Designing a minibinder against a Fusobacterium TenA family protein

The target is a TenA family protein from Fusobacterium sp.

Target sequence: MENSKKLSERLIENSKVFYDGARDHIFVEEMVNGTLDREKFKKYLIQDYVFIKSFVHLVSYILAYSETMYQKYRFSKFLSMITSDENGYFIRSFEELNIPFEVYNNTELSPVMEKFLKVINKGIELGKENPSRGYRNCLAILMCAESVYCDWGVKNKDKAPKEYYFNEWINLHNNDDFIALVKWLKEEVDNIEFSNIEEEKEMEEFFEETCKLEIAFFDESYQNI

Starting minibinder: MDFDFGDSEEDKVALKLAEIIDAMVYGEDDFDLSDVDLSDFSEEGQRKIEAAYNKLKEYLEEQ

A model of the two together, with the target as the first chain:
Amino acid sequence: MENSKKLSERLIENSKVFYDGARDHIFVEEMVNGTLDREKFKKYLIQDYVFIKSFVHLVSYILAYSETMYQKYRFSKFLSMITSDENGYFIRSFEELNIPFEVYNNTELSPVMEKFLKVINKGIELGKENPSRGYRNCLAILMCAESVYCDWGVKNKDKAPKEYYFNEWINLHNNDDFIALVKWLKEEVDNIEFSNIEEEKEMEEFFEETCKLEIAFFDESYQNI
Amino acid sequence: MDFDFGDSEEDKVALKLAEIIDAMVYGEDDFDLSDVDLSDFSEEGQRKIEAAYNKLKEYLEEQ
């Protein structure tokens, strides 16, 4: 009998409405069934591409704030995965969606994605005076984002829409390497120790705000605003 | 000699990149990849490290 839940599970449970809202978003449902309006996916994908710089910032600072060489090594492998995926999937998807270089190279972050970057920067700033505080709160952002994507990727592993840009997006979020990485991120979260309840509440707030931002990102793309 | 992390060249590349990223974040203003000894890596390993470094430098650059 399990008498207590691990921290990663409690973070998800405490934000369940928002976590499930992101994982089960109508954008994702239509994407995996191949019925999503192409213009909505184009808007989403351009923003996701532009946001890679912000995501690399996040993971690089998590690496820097980590305590052990093994942690730094694992985050380095993740950074390598992030940077290599952008060349293959994004470029081919942009070609198939007829999005020219001057568009995706010159698009600025949307207001929602600027807010996402501000949350990332808040987590990074906490680590400049207290690396362990930066580590746990930035890790909450990362684990939320990747766990949501892994969950809808795995949930839909039997879906194979015709379009490369839908199908490959699913496959990038349910392959064995990605699943293993997300499992490891959850184990890292589970190993966080708190000095007081306020530290745990702070981490919960970063996690929940990230869930809300994932929903907002899907909403802005789905509403084609 | 094997490490706890594995002993493939891919694992050694990841360890080297972790050291490089840590150095980039903690602020050696004139850090450059040419200051890093890569002679223990194959030509392919060196290319992977250089490509990753250049991309990470681009993304970590601030205004």

All structures and binding outcomes here are computed predictions, untested by experiment.

What happens if the binder takes Phe5Met in a loop and Asp22Met in its first helix? The modelled interface improves, and this candidate becomes the baseline. Met5 keeps the contacts with target Tyr70 and Tyr73 but loses Met69. Met22 gives up a salt bridge to target Lys72, yet still lies against it and also reaches Leu63 and Ala64, a greasy patch that plausibly suits methionine.

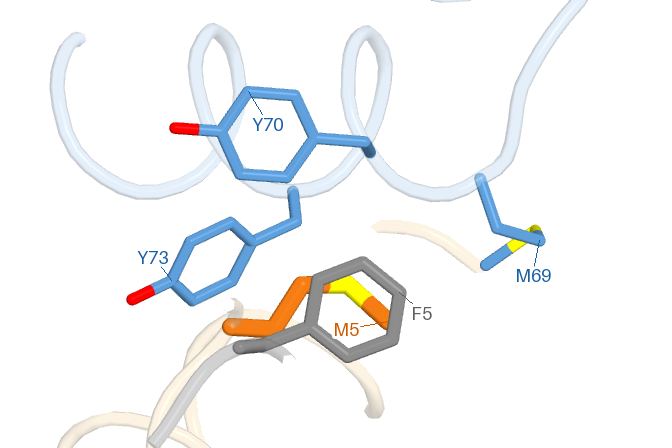
Phe5Met beside target Met69, Tyr70 and Tyr73, with the old side chain gray, the new one orange and target residues blue. These views use one predicted model apiece and draw its polar contacts as dashes; the text counts only contacts that most of the models share.

Does Tyr59Met, in the binder's second helix, make a difference? It is predicted to be tolerated, and the baseline stays. Methionine loses target Ile52 but holds Lys53 and Val56, so the aromatic ring seems dispensable.

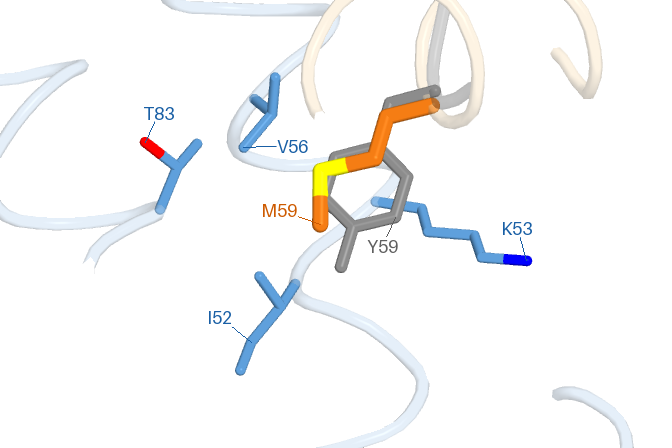
Tyr59Met with target Ile52, Lys53, Val56 and Thr83.

How about Glu58Phe and Glu62Leu in the same helix? Predicted binding hardly changes, and neither is kept. Binder position 58 has no lasting target contact either way, and Leu62 only grazes target Lys53. Hydrophobic groups probably offer little where they have so little to cover.

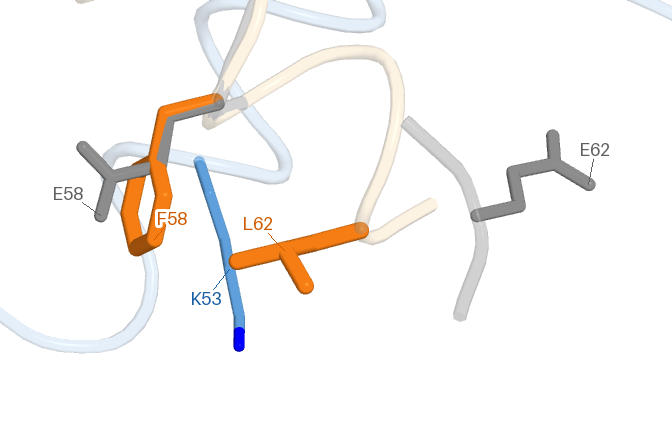
Glu58Phe and Glu62Leu with target Lys53, the old binder overlaid on the new pose.

What do Ala18Leu and Met22Gln do in the first helix? They are expected to reduce affinity sharply, leaving no reliable binding arrangement. Both original residues rest on target Leu63 and Lys72. Leucine may crowd that spot, or glutamine may be too polar for it; the pair cannot tell us which.

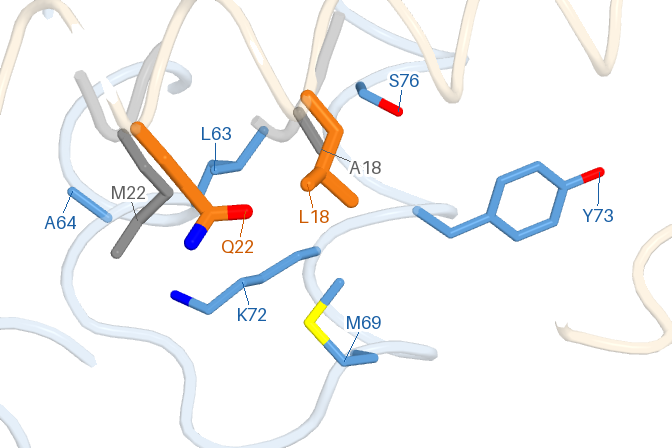
Ala18Leu and Met22Gln with target Leu63, Ala64, Met69, Lys72, Tyr73 and Ser76.

Suppose Tyr26Phe, in the first helix, accompanies Tyr59Met? The modelled interface deteriorates, so the baseline stands. Phe26 touches target Ala64 and Tyr65 but lacks the hydroxyl that hydrogen bonds to Ala64's backbone. Since Tyr59Met alone is neutral, losing that bond is a likely cause.

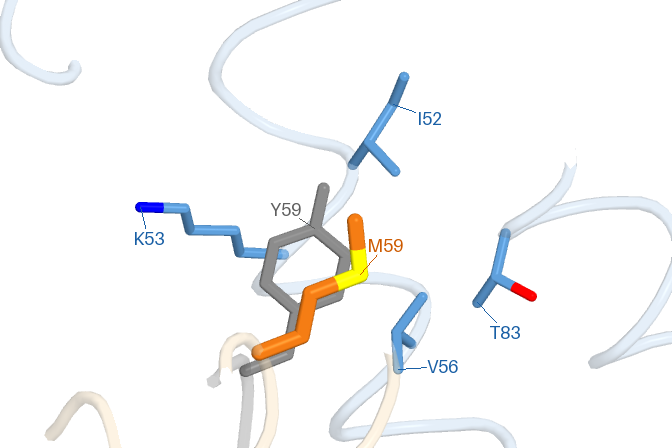
Tyr59Met with target Ile52, Lys53, Val56 and Thr83.

What if Met5Phe restores the original loop residue? The reversal is predicted to be tolerated, and Met5 stays. Phenylalanine regains target Met69 and keeps the backbone hydrogen bond to Tyr73. Either hydrophobic residue serves, which points to Asp22Met as the source of the earlier gain.

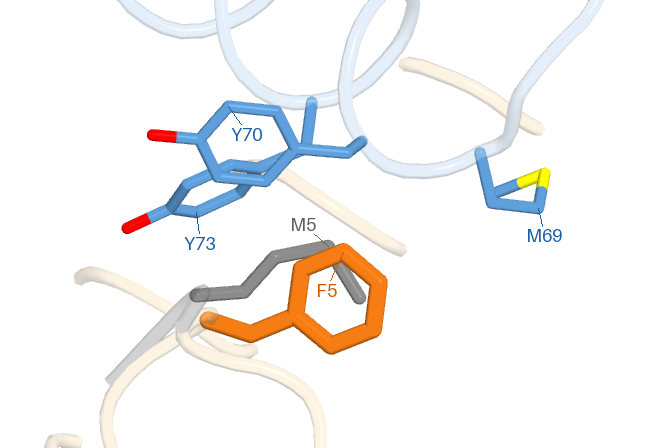
Met5Phe with target Met69, Tyr70 and Tyr73.

How does Asp11Met, in the first helix, fare with Glu62Asn? The pair is predicted to be severely damaging and is dropped. Met11 still touches target Tyr73, but aspartate's hydrogen bond to it and salt bridge to Lys77 vanish, as does the packing of binder Met5. Asn62 merely brushes target Lys53, so the lost polar anchor is the likelier explanation.

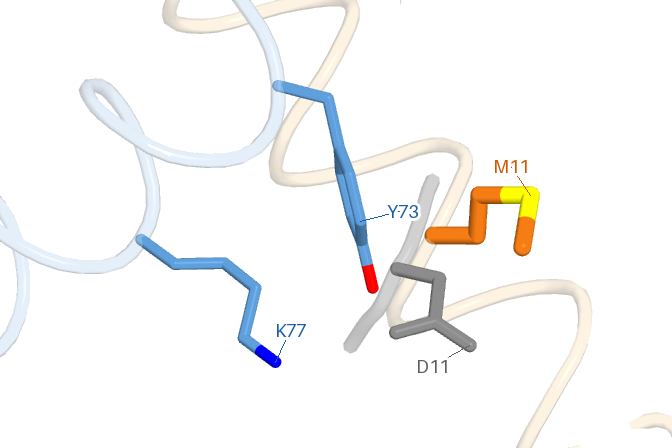
Asp11Met with target Tyr73 and Lys77.

What comes of pairing Leu56His with Tyr59Met in the second helix? This candidate is predicted to improve binding and becomes the baseline. Where leucine only skimmed the target, His56 sits against Ser60 and Tyr61 and hydrogen bonds to Ser60. Met59 trades target Ile52 and Val56 for His57 and Leu117, keeping Lys53. Given that Tyr59Met alone is neutral, histidine probably drives the gain, though the two may cooperate.

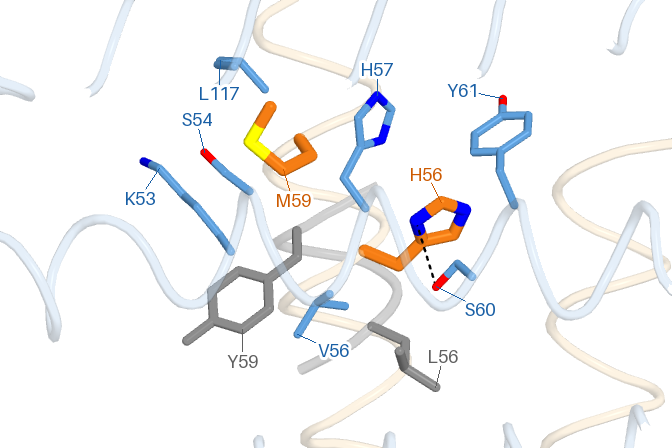
Leu56His and Tyr59Met with target Lys53, Ser54, Val56, His57, Ser60, Tyr61 and Leu117.

Does Lys55Leu, next door, matter? Expected affinity stays about level, and Lys55 is retained. Both side chains meet target Lys53, Val56 and Thr83, suggesting that lysine contributes its carbon chain more than its charge. Binder His56 loses its hydrogen bond without evident cost.

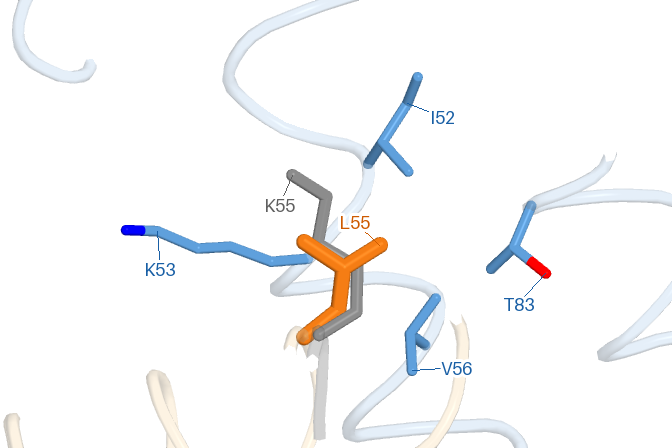
Lys55Leu with target Ile52, Lys53, Val56 and Thr83.

What about Ala14Asn in the first helix? It is predicted to impair binding greatly, and no dependable pose emerges. Ala14 nestles against target Tyr73 and Lys77 while its backbone hydrogen bonds to Ser76. So close an approach probably leaves no room for a larger, polar group.

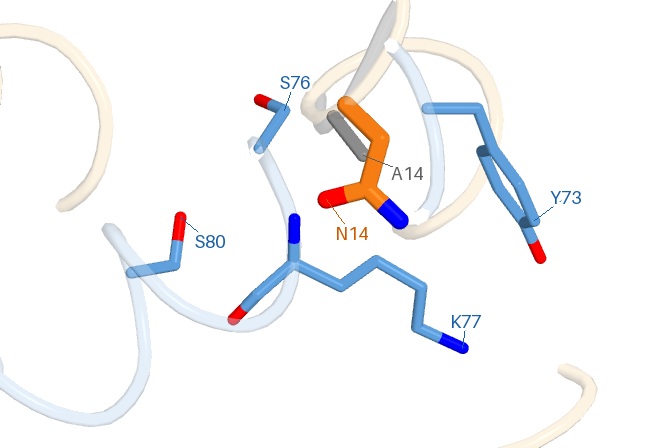
Ala14Asn overlaid on the earlier design's pose, with target Tyr73, Ser76, Lys77 and Ser80.

Where do Ile21Met and Lys55Val, one in each helix, take us? They are predicted to be tolerated but are not carried forward. Met21 keeps target Leu63 and Leu79 while losing Ser60, and Val55 touches the same residues as lysine. Both sites seem to allow some variety in hydrophobic shape.

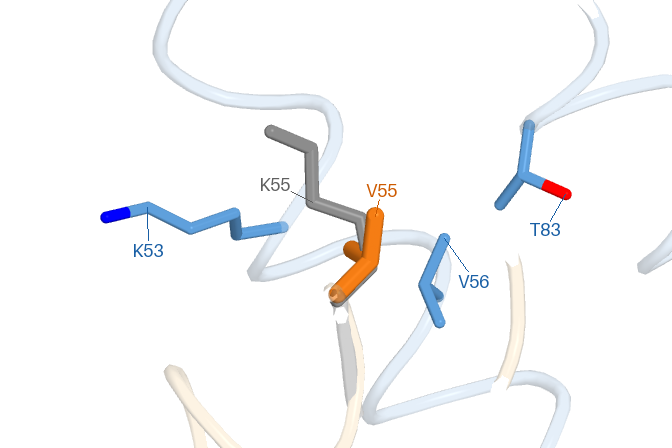
Lys55Val with target Lys53, Val56 and Thr83.

And Ala52Pro, within the second helix? It is predicted to be advantageous and joins the baseline. Alanine made only glancing contact, whereas proline presses on target Leu79 and Thr83. Binder Leu17 now reaches target Ser76, and binder Lys48 makes a backbone hydrogen bond to Ser80, although His56 loses its own bond. Proline often disrupts helices, but here its compact ring may seat the helix more closely.

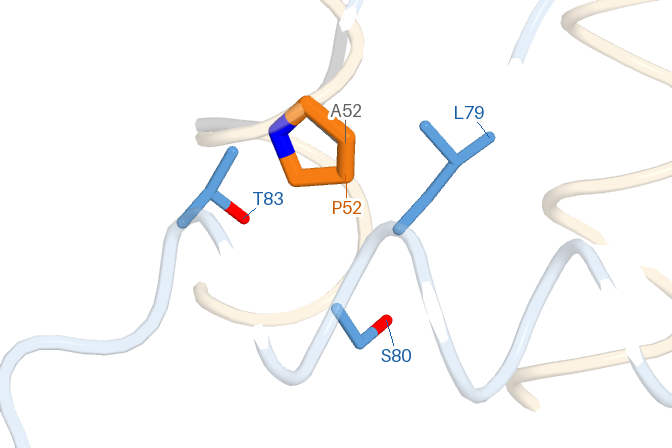
Ala52Pro with target Leu79, Ser80 and Thr83.

What follows from Ala14Arg together with Ala51Glu? The modelled interface deteriorates drastically, with no trustworthy placement of the binder. Arginine would bring bulk and positive charge beside target Lys77, while glutamate replaces a small second-helix residue lying on target Thr83. Crowding at position 14 would echo the asparagine result, but either mutation could contribute.

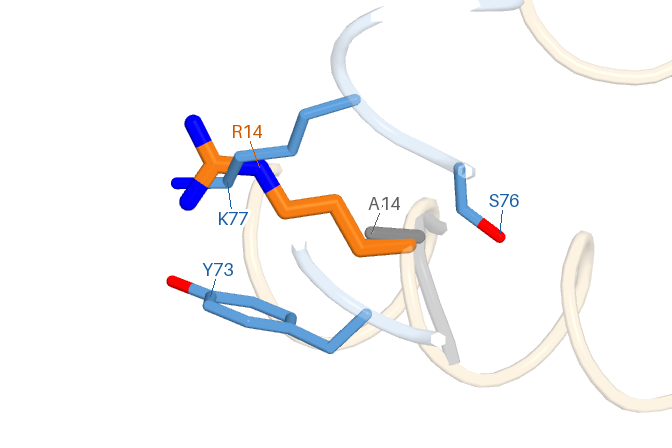
Ala14Arg overlaid on the earlier design's pose, with target Tyr73, Ser76 and Lys77.

How do Asp11Trp and Ala14Glu behave together? They are expected to reduce affinity steeply, and the binder's position becomes uncertain. Tryptophan cannot make aspartate's salt bridge to target Lys77. Glutamate could in principle, but it probably overfills alanine's space. Their separate effects remain unknown.

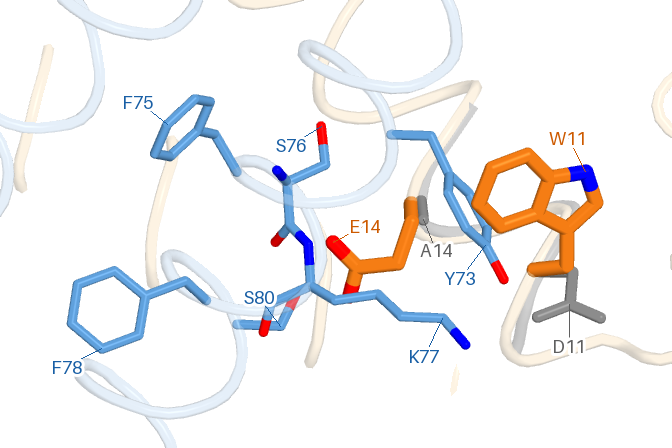
Asp11Trp and Ala14Glu overlaid on the earlier design's pose, with target Tyr73, Phe75, Ser76, Lys77, Phe78 and Ser80.

What does Ile21Met do alongside Pro52Asn? This candidate is predicted to be highly damaging, with no convincing bound arrangement, and is set aside. Both original residues touch target Leu79. Met21 was accepted in an earlier pairing, so suspicion falls on asparagine, whose polar amide may fit poorly against Leu79 and Thr83.

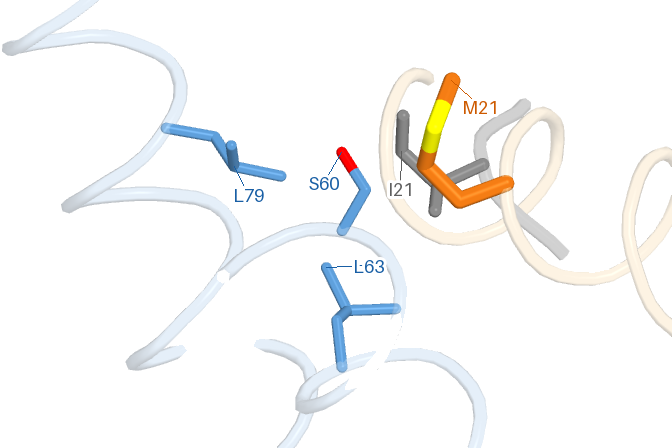
Ile21Met with target Ser60, Leu63 and Leu79.

The best design carries Phe5Met, Asp22Met, Ala52Pro, Leu56His and Tyr59Met. Its interface is modelled with confidence, and it is predicted to bind far better than the starting design.

Final minibinder: MDFDMGDSEEDKVALKLAEIIMAMVYGEDDFDLSDVDLSDFSEEGQRKIEAPYNKHKEMLEEQ

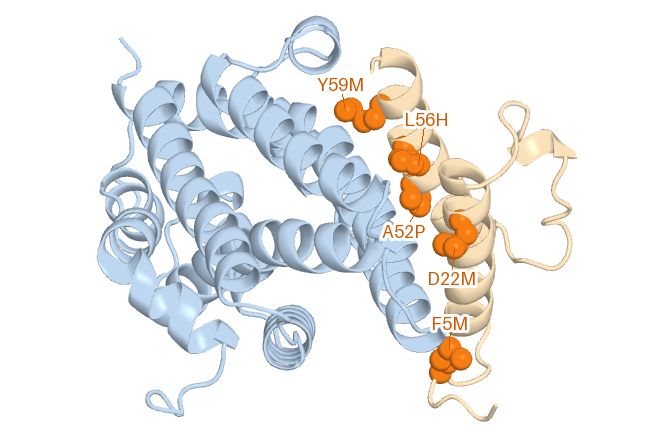
The final complex, with the target pale blue, the binder pale orange and side chains that differ from the start as orange spheres.

So what does this target want? Along the binder's first helix, the predictions favor aspartate at 11 to engage target Tyr73 and Lys77, a tiny alanine at 14 and probably at 18, hydrophobic side chains at 21 and 22 over target Leu63, and tyrosine at 26. Loop position 5 can offer methionine or phenylalanine to target Tyr70 and Tyr73. In the second helix, they favor proline at 52 against target Leu79 and Thr83, and histidine at 56 paired with methionine at 59, with histidine's packing apparently mattering more than its hydrogen bond. Position 55 accepts lysine, leucine or valine.

The predictions argue against enlarging binder Ala14 and, less directly because these mutations came in pairs, against removing the charge at 11 or the hydroxyl at 26, or placing polar groups at 22 or 52. Extra hydrophobic groups at 58 and 62 bring no predicted benefit.